# Nanobody Substitutions Against the Acetolactate Synthase Small Subunit

The target is the acetolactate synthase small subunit from Permianibacter, of which this sequence may be a single domain: MESVMFLTVRNNEGALERLLRVTRHRGFAVQSLQVQNSRSQDIYDVTLRLTGERATENLSRQLGKLVDVMSVNAVAEPMLLRSAV

The starting nanobody, numbered sequentially along its chain: QVQLQESGGGLVQAGGSLRLSCAASGRIFRLLDMGWFRQAPGKEREFVAAINPNGDSTYDADSVKGRFAISRDNAKNTVYLQMNSLKPEDTAVYYCAALFFTGNGRPTPLVLYWGQGTQVTVSS

Predicted complex (target, then binder):
């Protein structure tokens, strides 16, 4: 099952590492991580693509508890279209 | 988190042209591939065209290649589909989509957000 989350993360030392550690500890495989600095350079815009057998609601809540994480927005119903482009 | 609203659909004669617009809301628009899909009555929703976040790479379905052109304006959070040389078989509801492509080789769309759709009807 594929899941996508968009996060806003403070650029604290170790912030991305903590985010990934929690994600993997909760049983999700990271398919991709995209990180861009925002205008302020102190904030990352993070796109996290995951696979796992669990719903992402608990993961979203756990990630939101990290001091580094300002927001978490999980895509509710991603749709994989089996007909390739 | 991302809301998509299509506009510009309508009735047009065969051989004519039409330009669809898709207004997107949300901070993350510039991070996403954007695309157009269409659904004719009784058929499955099919891919039409897609454009990468920077706007410098596009993909077109074979059925529309050379006739349709997708573009985006990231300053306005808007995606366009220019449709030329329209045929009756182009009649469908057209949907804007925010997506990623997954997989190696022939990429597969992972649609994150859909628009509401806009009707395009091409008369003979």
């Amino acid at each position: 099952m594929e899941s996508v989350m968009f996060l806003t993360v403070r650029n604290n030392e170790g912030a991305l590492e903590r985010l990934l550690r929690v994600t993997r500890h909760r049983g999700f495989a990271v398919q991709s991580l995209q990180v861009q600095n925002s205008r302020s350079q102190d904030i990352y815009d993070v796109t996290l693509r995951l696979t796992g057998e669990r719903a992402t609601e608990n993961l979203s809540r756990q990630l939101g508890k990290l001091v580094d994480v300002m927001s978490v927005n999980a895509v509710a119903e991603p749709m994989l279209l089996r007909s390739a482009v | 988190q991302v809301q998509l609203q299509e506009s510009g659909g309508g009735l047009v004669q065969a051989g004519g042209s039409l330009r669809l617009s898709c207004a997107a809301s949300g901070r993350i628009f510039r991070l996403l591939d954007m695309g157009w899909f269409r659904q004719a009555p009784g058929k499955e929703r099919e891919f039409v065209a897609a454009i990468n976040p920077n706007g410098d790479s596009t993909y077109d379905a074979d059925s529309v290649k050379g006739r349709f052109a997708i573009s985006r304006d990231n300053a306005k959070n808007t995606v366009y589909l220019q449709m030329n040389s329209l045929k009756p078989e182009d009649t469908a509801v057209y949907y804007c989509a925010a997506l990623f492509f997954t997989g190696n080789g022939r990429p597969t769309p992972l649609v994150l957000y859909w628009g509401q759709g806009t009707q395009v009807t091409v008369s003979s």

The structures shown here, and every effect on binding described, come from a prediction model and not from a laboratory measurement.

1. What happens when tyrosine takes the place of Arg27 and serine the place of Tyr113? Arg27 lies in the nanobody's first binding loop (CDR1), where it forms a salt bridge with the target's Asp45. Tyr113 sits near the end of the long third loop (CDR3) and rests against the target's Val75. The double mutant is a poorer predicted binder than the starting design, which remains the best design so far. The model does not place either new side chain reliably, so no new contacts can be described. A likely reason is that tyrosine cannot replace arginine's positive charge opposite Asp45, but serine is also much smaller than tyrosine, and the two effects are not separated.

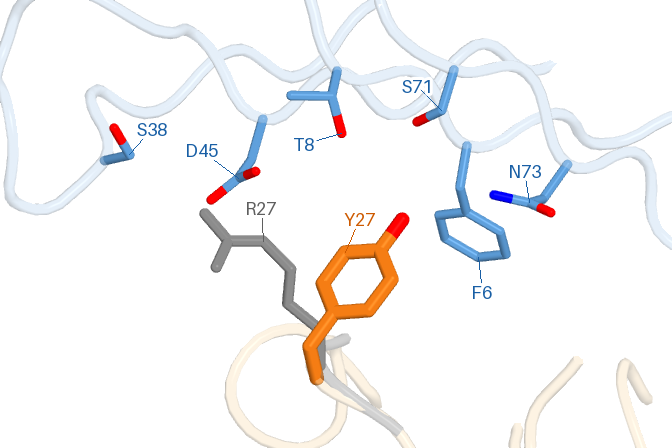
Tyrosine in place of the nanobody's Arg27, laid onto the earlier design's pose, with the old side chain in gray, the new one in orange and target residues including Thr8, Asp45 and Asn73 in blue. Throughout, dashed lines are the polar contacts of just the one model drawn; the text goes by what most predictions agree on, which may be fewer bonds.

2. Can the third loop carry a much larger side chain at position 110, with tryptophan in place of Leu110? In the best design so far, this leucine nestles against Pro78 and Leu80 of the target, both greasy residues. The calculation disfavors the substitution, and the leucine stays. The model gives no trustworthy position for the tryptophan, so its contacts remain unknown. Tryptophan is greasy too, which suggests that its bulk is the problem and not its polarity.

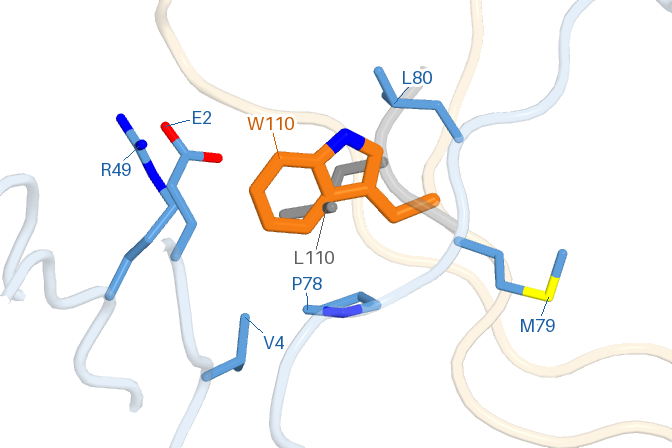
Tryptophan in place of the nanobody's Leu110, near the target's Arg49, Pro78 and Leu80.

3. Do two greasy substitutions, phenylalanine in place of Leu32 and isoleucine in place of Thr108, change the picture? Leu32 belongs to the first loop and touches the target's Phe6; Thr108 belongs to the third and touches Leu80. Computed binding stays about level, and neither substitution is carried forward. Phe32 still meets Phe6, while Ile108 keeps Leu80 and adds Ala84. The extra contact brings no visible gain, perhaps because these side chains only exchange one modest greasy contact for another. Since the two are tested together, a small benefit from one could also be hiding a small cost from the other.

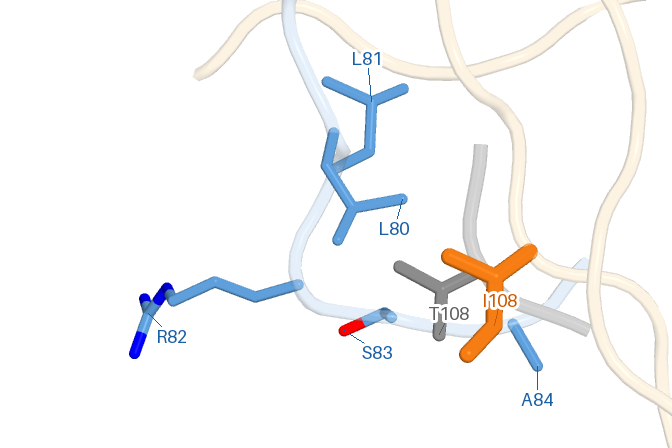
Isoleucine in place of the nanobody's Thr108, near the target's Leu80 and Ala84.

4. If position 110 is tried with a smaller side chain, how does valine in place of Leu110 fare? The leucine still lies against the target's Pro78 and Leu80. Valine is greasy as well, but shorter. This mutant underperforms the best design so far in silico, and Leu110 is kept. Again the model does not settle on a dependable placement for the new residue. One reading is that valine is too short to cover the surface that leucine covers. Together with the tryptophan mutant, this suggests a position that is sensitive to size in both directions.

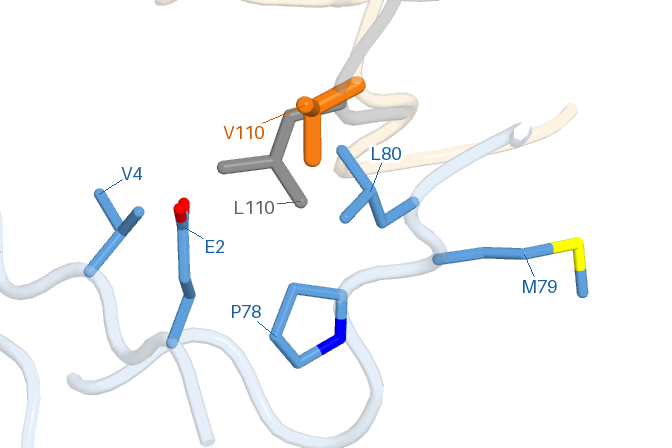
Valine in place of the nanobody's Leu110, laid onto the earlier design's pose, near the target's Pro78 and Leu80.

5. What does isoleucine do in place of Pro109? This third-loop proline makes a backbone hydrogen bond with the target's Leu81, and its side chain touches Leu81 and Val85. The mutant is favored by the calculation, and Ile109 becomes part of the best design so far. The backbone hydrogen bond to Leu81 survives, yet the side-chain contacts of the old proline are no longer listed, and the nanobody's Phe101 loses its touch on Val85. The contacts therefore do not explain the improvement. All that can be said is that a greasy, branched side chain is compatible with this stretch of the target.

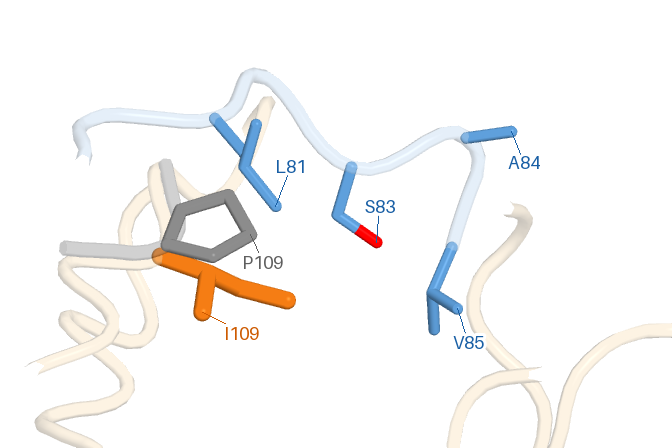
Isoleucine in place of the nanobody's Pro109, near the target's Leu81, Ser83 and Val85.

6. Does position 109 also accept a polar side chain, with asparagine in place of the new Ile109? The isoleucine's listed contact is the backbone hydrogen bond with the target's Leu81, which in principle any residue's backbone might make. Computed binding goes down by a large margin, and Ile109 stays. The model offers no reliable pose for the asparagine, so even the fate of the hydrogen bond is unclear. The probable reason is polarity: asparagine's amide is a poor match for greasy neighbors such as Leu81.

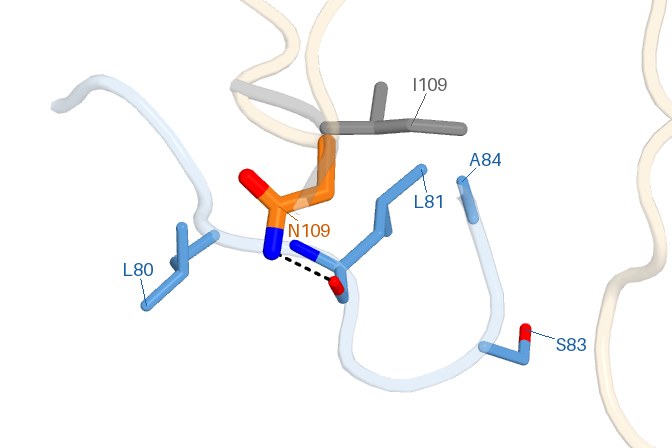
Asparagine in place of the nanobody's Ile109, near the target's Leu80, Leu81 and Ala84.

7. Does it matter if isoleucine takes the place of Arg106, a third-loop residue with no steady contact with the target? The change removes a positive charge and puts a greasy side chain in its place. The calculation sees practically no difference, and the arginine is retained in the best design so far. Ile106 has no steady target contact either. A residue that touches nothing before or after would be expected to have little direct effect, which fits the result.

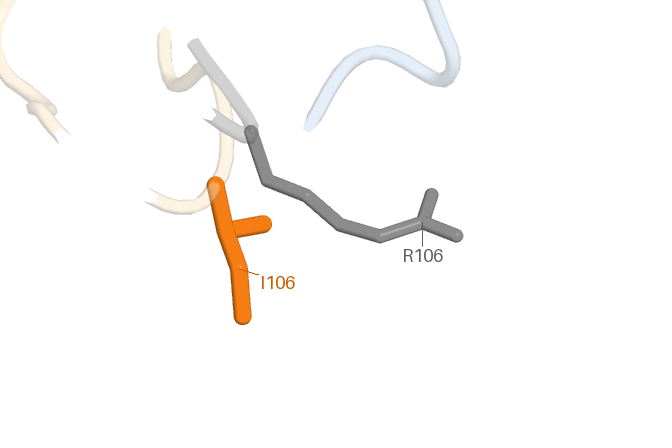
Isoleucine in place of the nanobody's Arg106, with no target residue close enough to be drawn.

8. What is the joint effect of phenylalanine in place of Leu31, threonine in place of Pro107 and glutamate in place of Thr108? In the first loop, Leu31 touches the target's Gln36. In the third, Pro107 makes a backbone hydrogen bond with Ser83, and Thr108 rests on Leu80. The triple mutant outperforms the best design so far in silico, and all three substitutions are carried forward. Phe31 keeps Gln36 and adds Asp45, Thr107 preserves the backbone hydrogen bond, and Glu108 still touches Leu80. Elsewhere, the nanobody's Tyr113 gains Phe6, while Arg30 loses a hydrogen bond to Gln36, Phe100 loses Phe6 and Val111 loses Leu81. Phe31's larger surface may help, but the credit cannot be divided among the three.

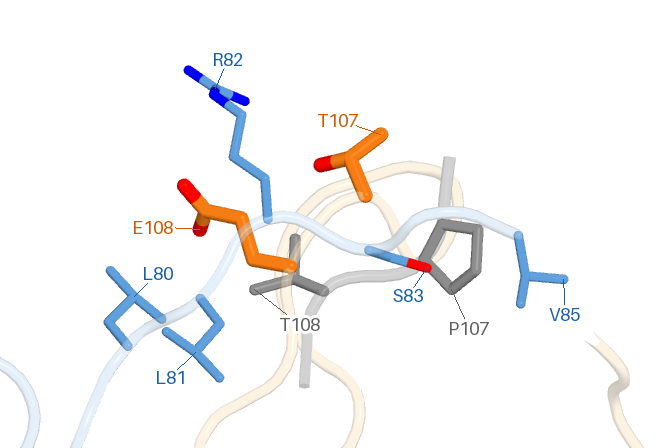
Glutamate in place of the nanobody's Thr108 and threonine in place of Pro107, near the target's Leu80, Arg82 and Ser83.

9. What if isoleucine in place of Arg106 is tried again, now with asparagine in place of Pro53? Pro53, in the second loop (CDR2), has no steady contact with the target, and Arg106 only grazes Ser83. The double mutant is a better predicted binder, and both substitutions join the best design so far. Neither new residue makes a steady contact of its own. The changes appear elsewhere in the nanobody: Glu108 now forms a salt bridge with the target's Arg82, Phe100 regains Phe6 and Val111 regains Leu81, while Ile109 loses Ser83 and Trp114 loses Met79 and Leu81. The attraction between Glu108 and Arg82 is a plausible contributor. How the two substitutions bring it about is not shown, and although Ile106 alone made no difference earlier, that was in a different background.

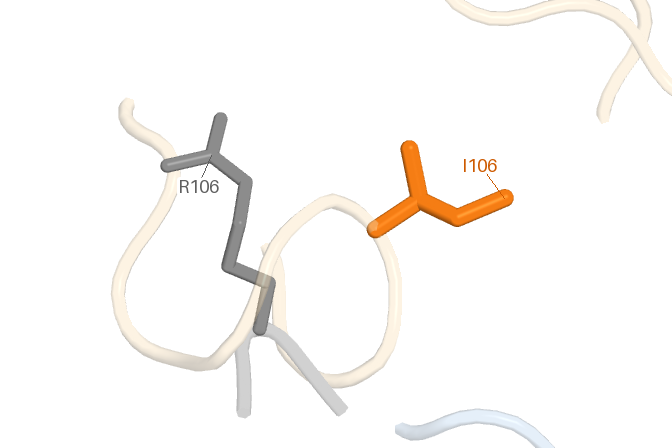
Isoleucine in place of the nanobody's Arg106, with the old binder laid onto the new pose and no target residue close enough to be drawn.

10. How does the interface take three substitutions at once: leucine in place of Ile28, tryptophan in place of Phe100 and threonine in place of Ile109? Ile28, in the first loop, touches the target's Phe6. Phe100, in the third, touches Phe6 and Thr47, and Ile109 holds its backbone hydrogen bond with Leu81. This mutant is strongly disfavored by the calculation, and none of the three is kept. None of the new residues is placed with confidence. Threonine is more polar than isoleucine, so position 109 may again be suffering from lost greasiness, but the other two substitutions could be equally to blame.

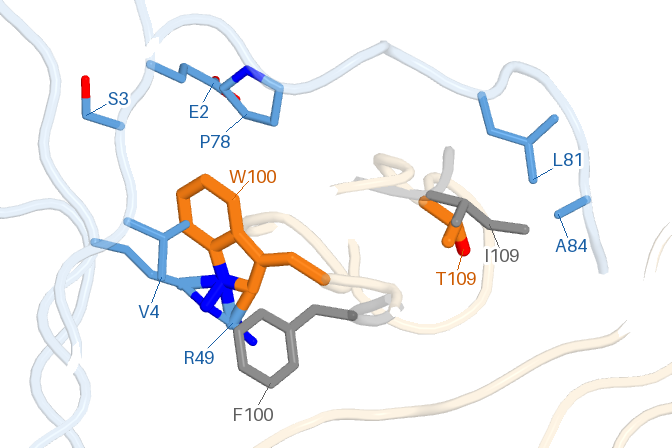
Tryptophan in place of the nanobody's Phe100 and threonine in place of Ile109, near the target's Val4, Arg49 and Leu81.

11. Can the middle of the third loop be rebuilt with glutamate in place of Ile109, proline in place of Leu110 and proline in place of Val111? Ile109 and Val111 make backbone hydrogen bonds with the target's Leu81 and Met79 respectively, and Val111 also touches Leu81. Between them, Leu110 covers Glu2, Arg49, Pro78 and Leu80. Computed binding falls far below that of the best design so far, which is left unchanged. The new residues have no dependable placement. One likely fault is the negative charge at position 109, beside greasy Leu81, though the two prolines arrive with it and their share is unknown.

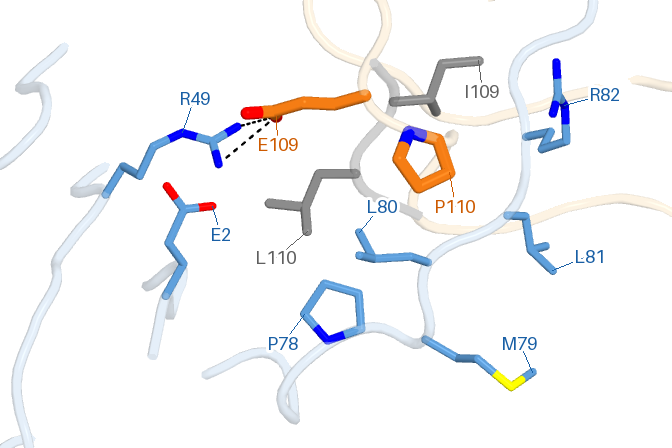
Proline in place of the nanobody's Leu110 and glutamate in place of Ile109, near the target's Arg49, Pro78, Leu80 and Leu81.

12. Would a flexible greasy chain serve as well as an aromatic ring, with methionine in place of Tyr113? The tyrosine, near the end of the third loop, lies against the target's Val75. The mutant is a poorer predicted binder, and Tyr113 remains. Met113 makes no steady contact with the target, and the neighboring Leu112 of the nanobody loses its touch on Phe6. Methionine is greasy enough for Val75, so the likelier loss is the broad, rigid surface of the aromatic ring.

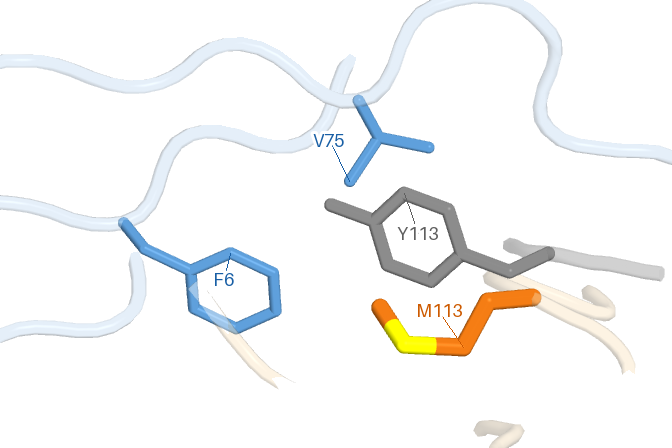
Methionine in place of the nanobody's Tyr113, near the target's Phe6 and Val75.

13. What follows from a smaller side chain at position 100, with leucine in place of Phe100? This third-loop phenylalanine touches the target's Phe6 and Thr47. The substitution is favored by the calculation, and Leu100 enters the best design so far. The leucine touches Val4, Thr47 and Arg49. Around it, the nanobody's Ile28 gains Asn73, Phe31 exchanges Gln36 for Phe6, and Ile109 gains Leu81, while Arg27 gives up its salt bridge with Asp45. Perhaps the slimmer leucine leaves room for Phe31 to reach Phe6, a gain that outweighs the lost charge pair.

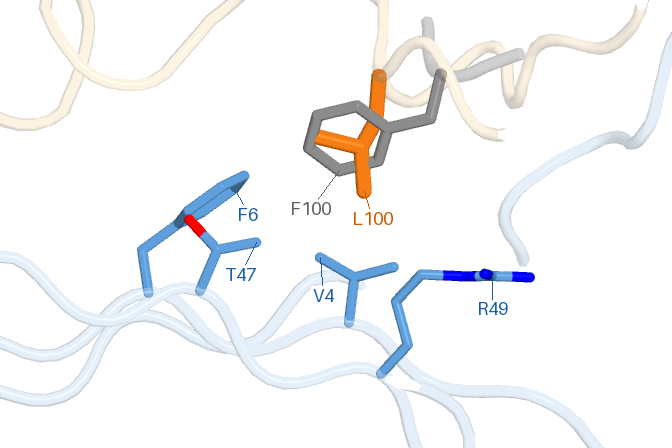
Leucine in place of the nanobody's Phe100, near the target's Val4, Phe6, Thr47 and Arg49.

14. Can charge and polarity be aimed at the target's Arg49, using glutamate in place of Thr102 and serine in place of Leu110? Both residues are in the third loop. Thr102 touches Arg49, and Leu110 touches Arg49, Pro78 and Leu80. The double mutant is a far poorer predicted binder, and both old residues stay. Glu102 does form a salt bridge with Arg49 and also touches Leu80, Ser110 makes a hydrogen bond to Arg49, and the nanobody's Leu112 gains Pro78. These new contacts do not rescue the design. The likely cost is the loss of leucine's greasy surface against Pro78 and Leu80, although the effect of Glu102 alone is not known.

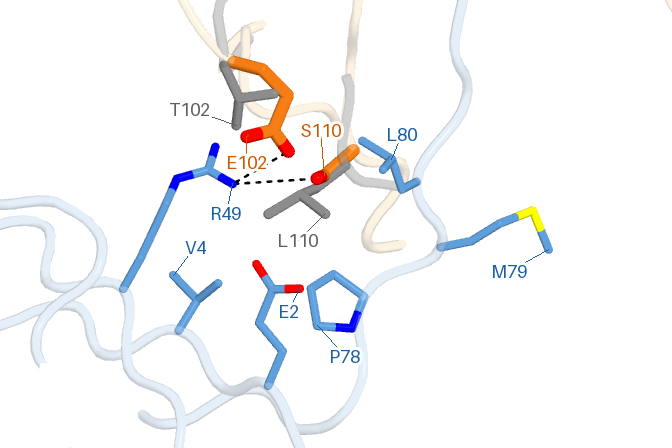
Serine in place of the nanobody's Leu110 and glutamate in place of Thr102, near the target's Arg49, Pro78 and Leu80.

15. Does removing a charge from the second loop matter, with glycine in place of Asp56? The aspartate has no steady contact with the target. Computed binding is essentially unchanged, and Asp56 is kept. Gly56 makes no steady contact either, so the simplest inference is that this side chain is too remote to have much direct influence.

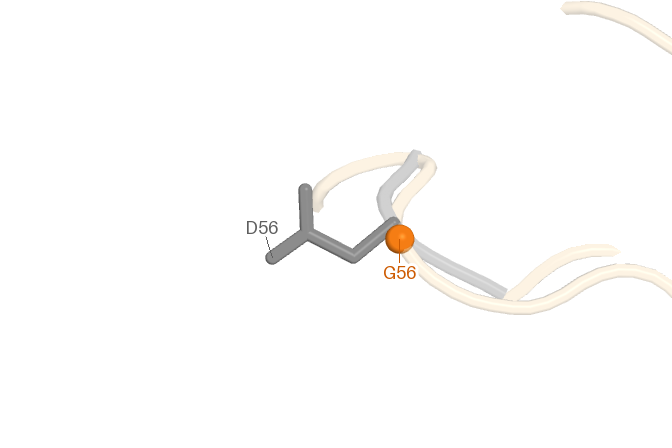
Glycine in place of the nanobody's Asp56, with no target residue close enough to be drawn.

16. What do two larger side chains do, glutamine in place of Asn53 and phenylalanine in place of Leu112? Asn53, in the second loop, comes only marginally near the target's Gln36. Leu112, in the third, rests on Phe6 and Val75. The pair underperforms the best design so far in silico, and neither is adopted. Yet the new residues gain contacts: Gln53 makes a hydrogen bond to Gln36, and Phe112 touches Val4, Phe6, Val75 and Pro78. Phe31 also gains Leu7. Against this, the nanobody's Leu100 loses Val4, Thr47 and Arg49. The bulk of Phe112 may be crowding Leu100 out, though the pairing leaves some doubt.

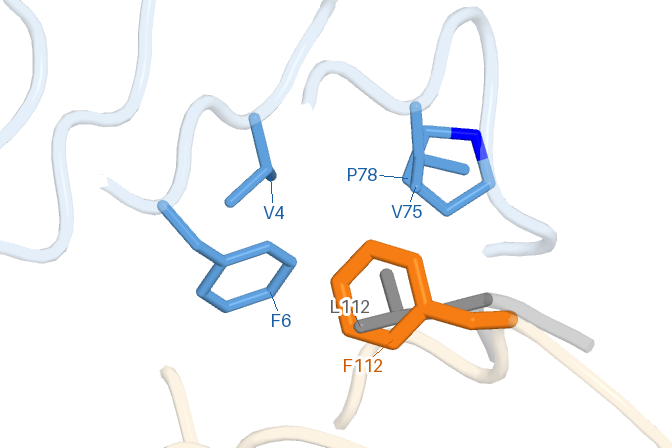
Phenylalanine in place of the nanobody's Leu112, near the target's Val4, Phe6, Val75 and Pro78.

17. And if position 112 alone is changed, with tyrosine in place of Leu112? The leucine still sits on the target's Phe6 and Val75. The calculation disfavors this mutant heavily, and Leu112 holds its place. Tyr112 touches Val4, Phe6, Val75 and Pro78, Phe31 gains Leu7 and Val46, and Trp114 gains Leu81. But Leu100 loses Val4 and Thr47, and Ile109 loses its side-chain contact with Leu81. As with phenylalanine, a large ring here probably gains its own contacts at its neighbors' expense.

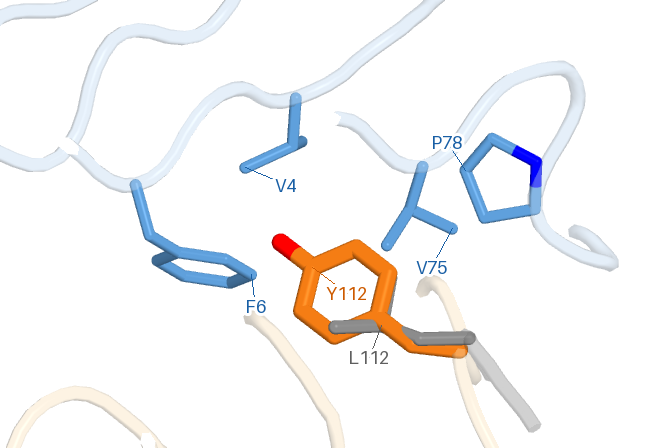
Tyrosine in place of the nanobody's Leu112, near the target's Val4, Phe6, Val75 and Pro78.

18. How much depends on the side chain at position 28, if glycine takes the place of Ile28? This first-loop isoleucine touches the target's Phe6 and Asn73. Computed binding drops by a wide margin, and the isoleucine stays. Gly28 has no steady target contact. Arg27 gains Thr8 and recovers its salt bridge with Asp45, and Phe31 returns to Gln36, but Phe31 loses Phe6, and Leu100 loses Thr47 and Arg49. Glycine has no side chain with which to cover Phe6, which is the likely root of the loss.

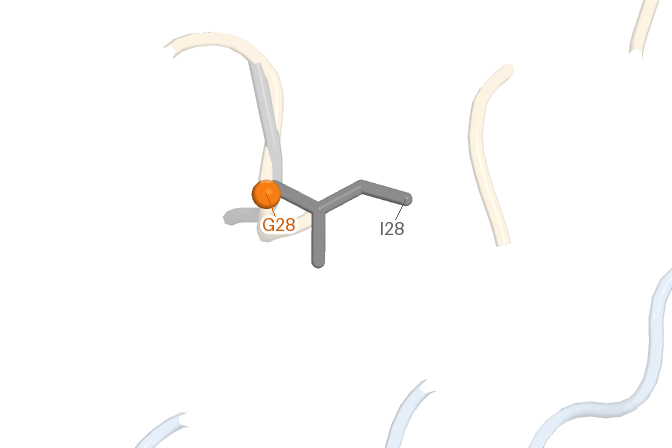
Glycine in place of the nanobody's Ile28, with the old binder laid onto the new pose and no target residue close enough to be drawn.

The overall best is the design reached with leucine in place of Phe100. It also carries phenylalanine at 31, asparagine at 53, isoleucine at 106, threonine at 107, glutamate at 108 and isoleucine at 109, and it is a far better predicted binder than the starting nanobody: QVQLQESGGGLVQAGGSLRLSCAASGRIFRFLDMGWFRQAPGKEREFVAAINNNGDSTYDADSVKGRFAISRDNAKNTVYLQMNSLKPEDTAVYYCAALLFTGNGITEILVLYWGQGTQVTVSS

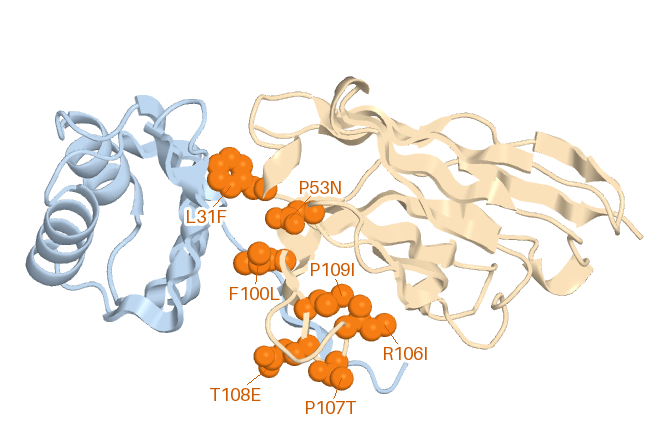
The whole final complex, with the target in pale blue, the nanobody in pale orange and the side chains that differ from the start as orange spheres.

What does this target want from a binder? The predictions favor a close greasy fit, centered on the third loop. Position 110 wants leucine against Pro78 and Leu80: valine and tryptophan each do worse alone, and serine and proline fail in combinations. Position 112 also wants leucine, since tyrosine is costly alone and phenylalanine is disfavored in a pair. At position 100 leucine improves on phenylalanine, and at 113 tyrosine is preferred to methionine.

Position 109 favors isoleucine over proline and clearly disfavors asparagine; threonine and glutamate appear only in failed combinations, so the case against them is weaker. The backbone hydrogen bonds from 107, 109 and 111 to Ser83, Leu81 and Met79 are worth preserving. In the first loop, isoleucine at 28 matters for covering Phe6, and phenylalanine at 31 looks useful, though it was never tested alone.

Charge helps most plausibly at the edge, where Glu108 can meet Arg82, but that substitution also came with others. A new salt bridge or hydrogen bond does not make up for lost greasy contact, as the changes aimed at Arg49 suggest. Positions with little target contact, such as 56, offer little direct leverage. The main things to avoid are polar side chains at 109, oversized rings at 110 and 112, and judging a substitution by its own new contacts without checking what its neighbors lose.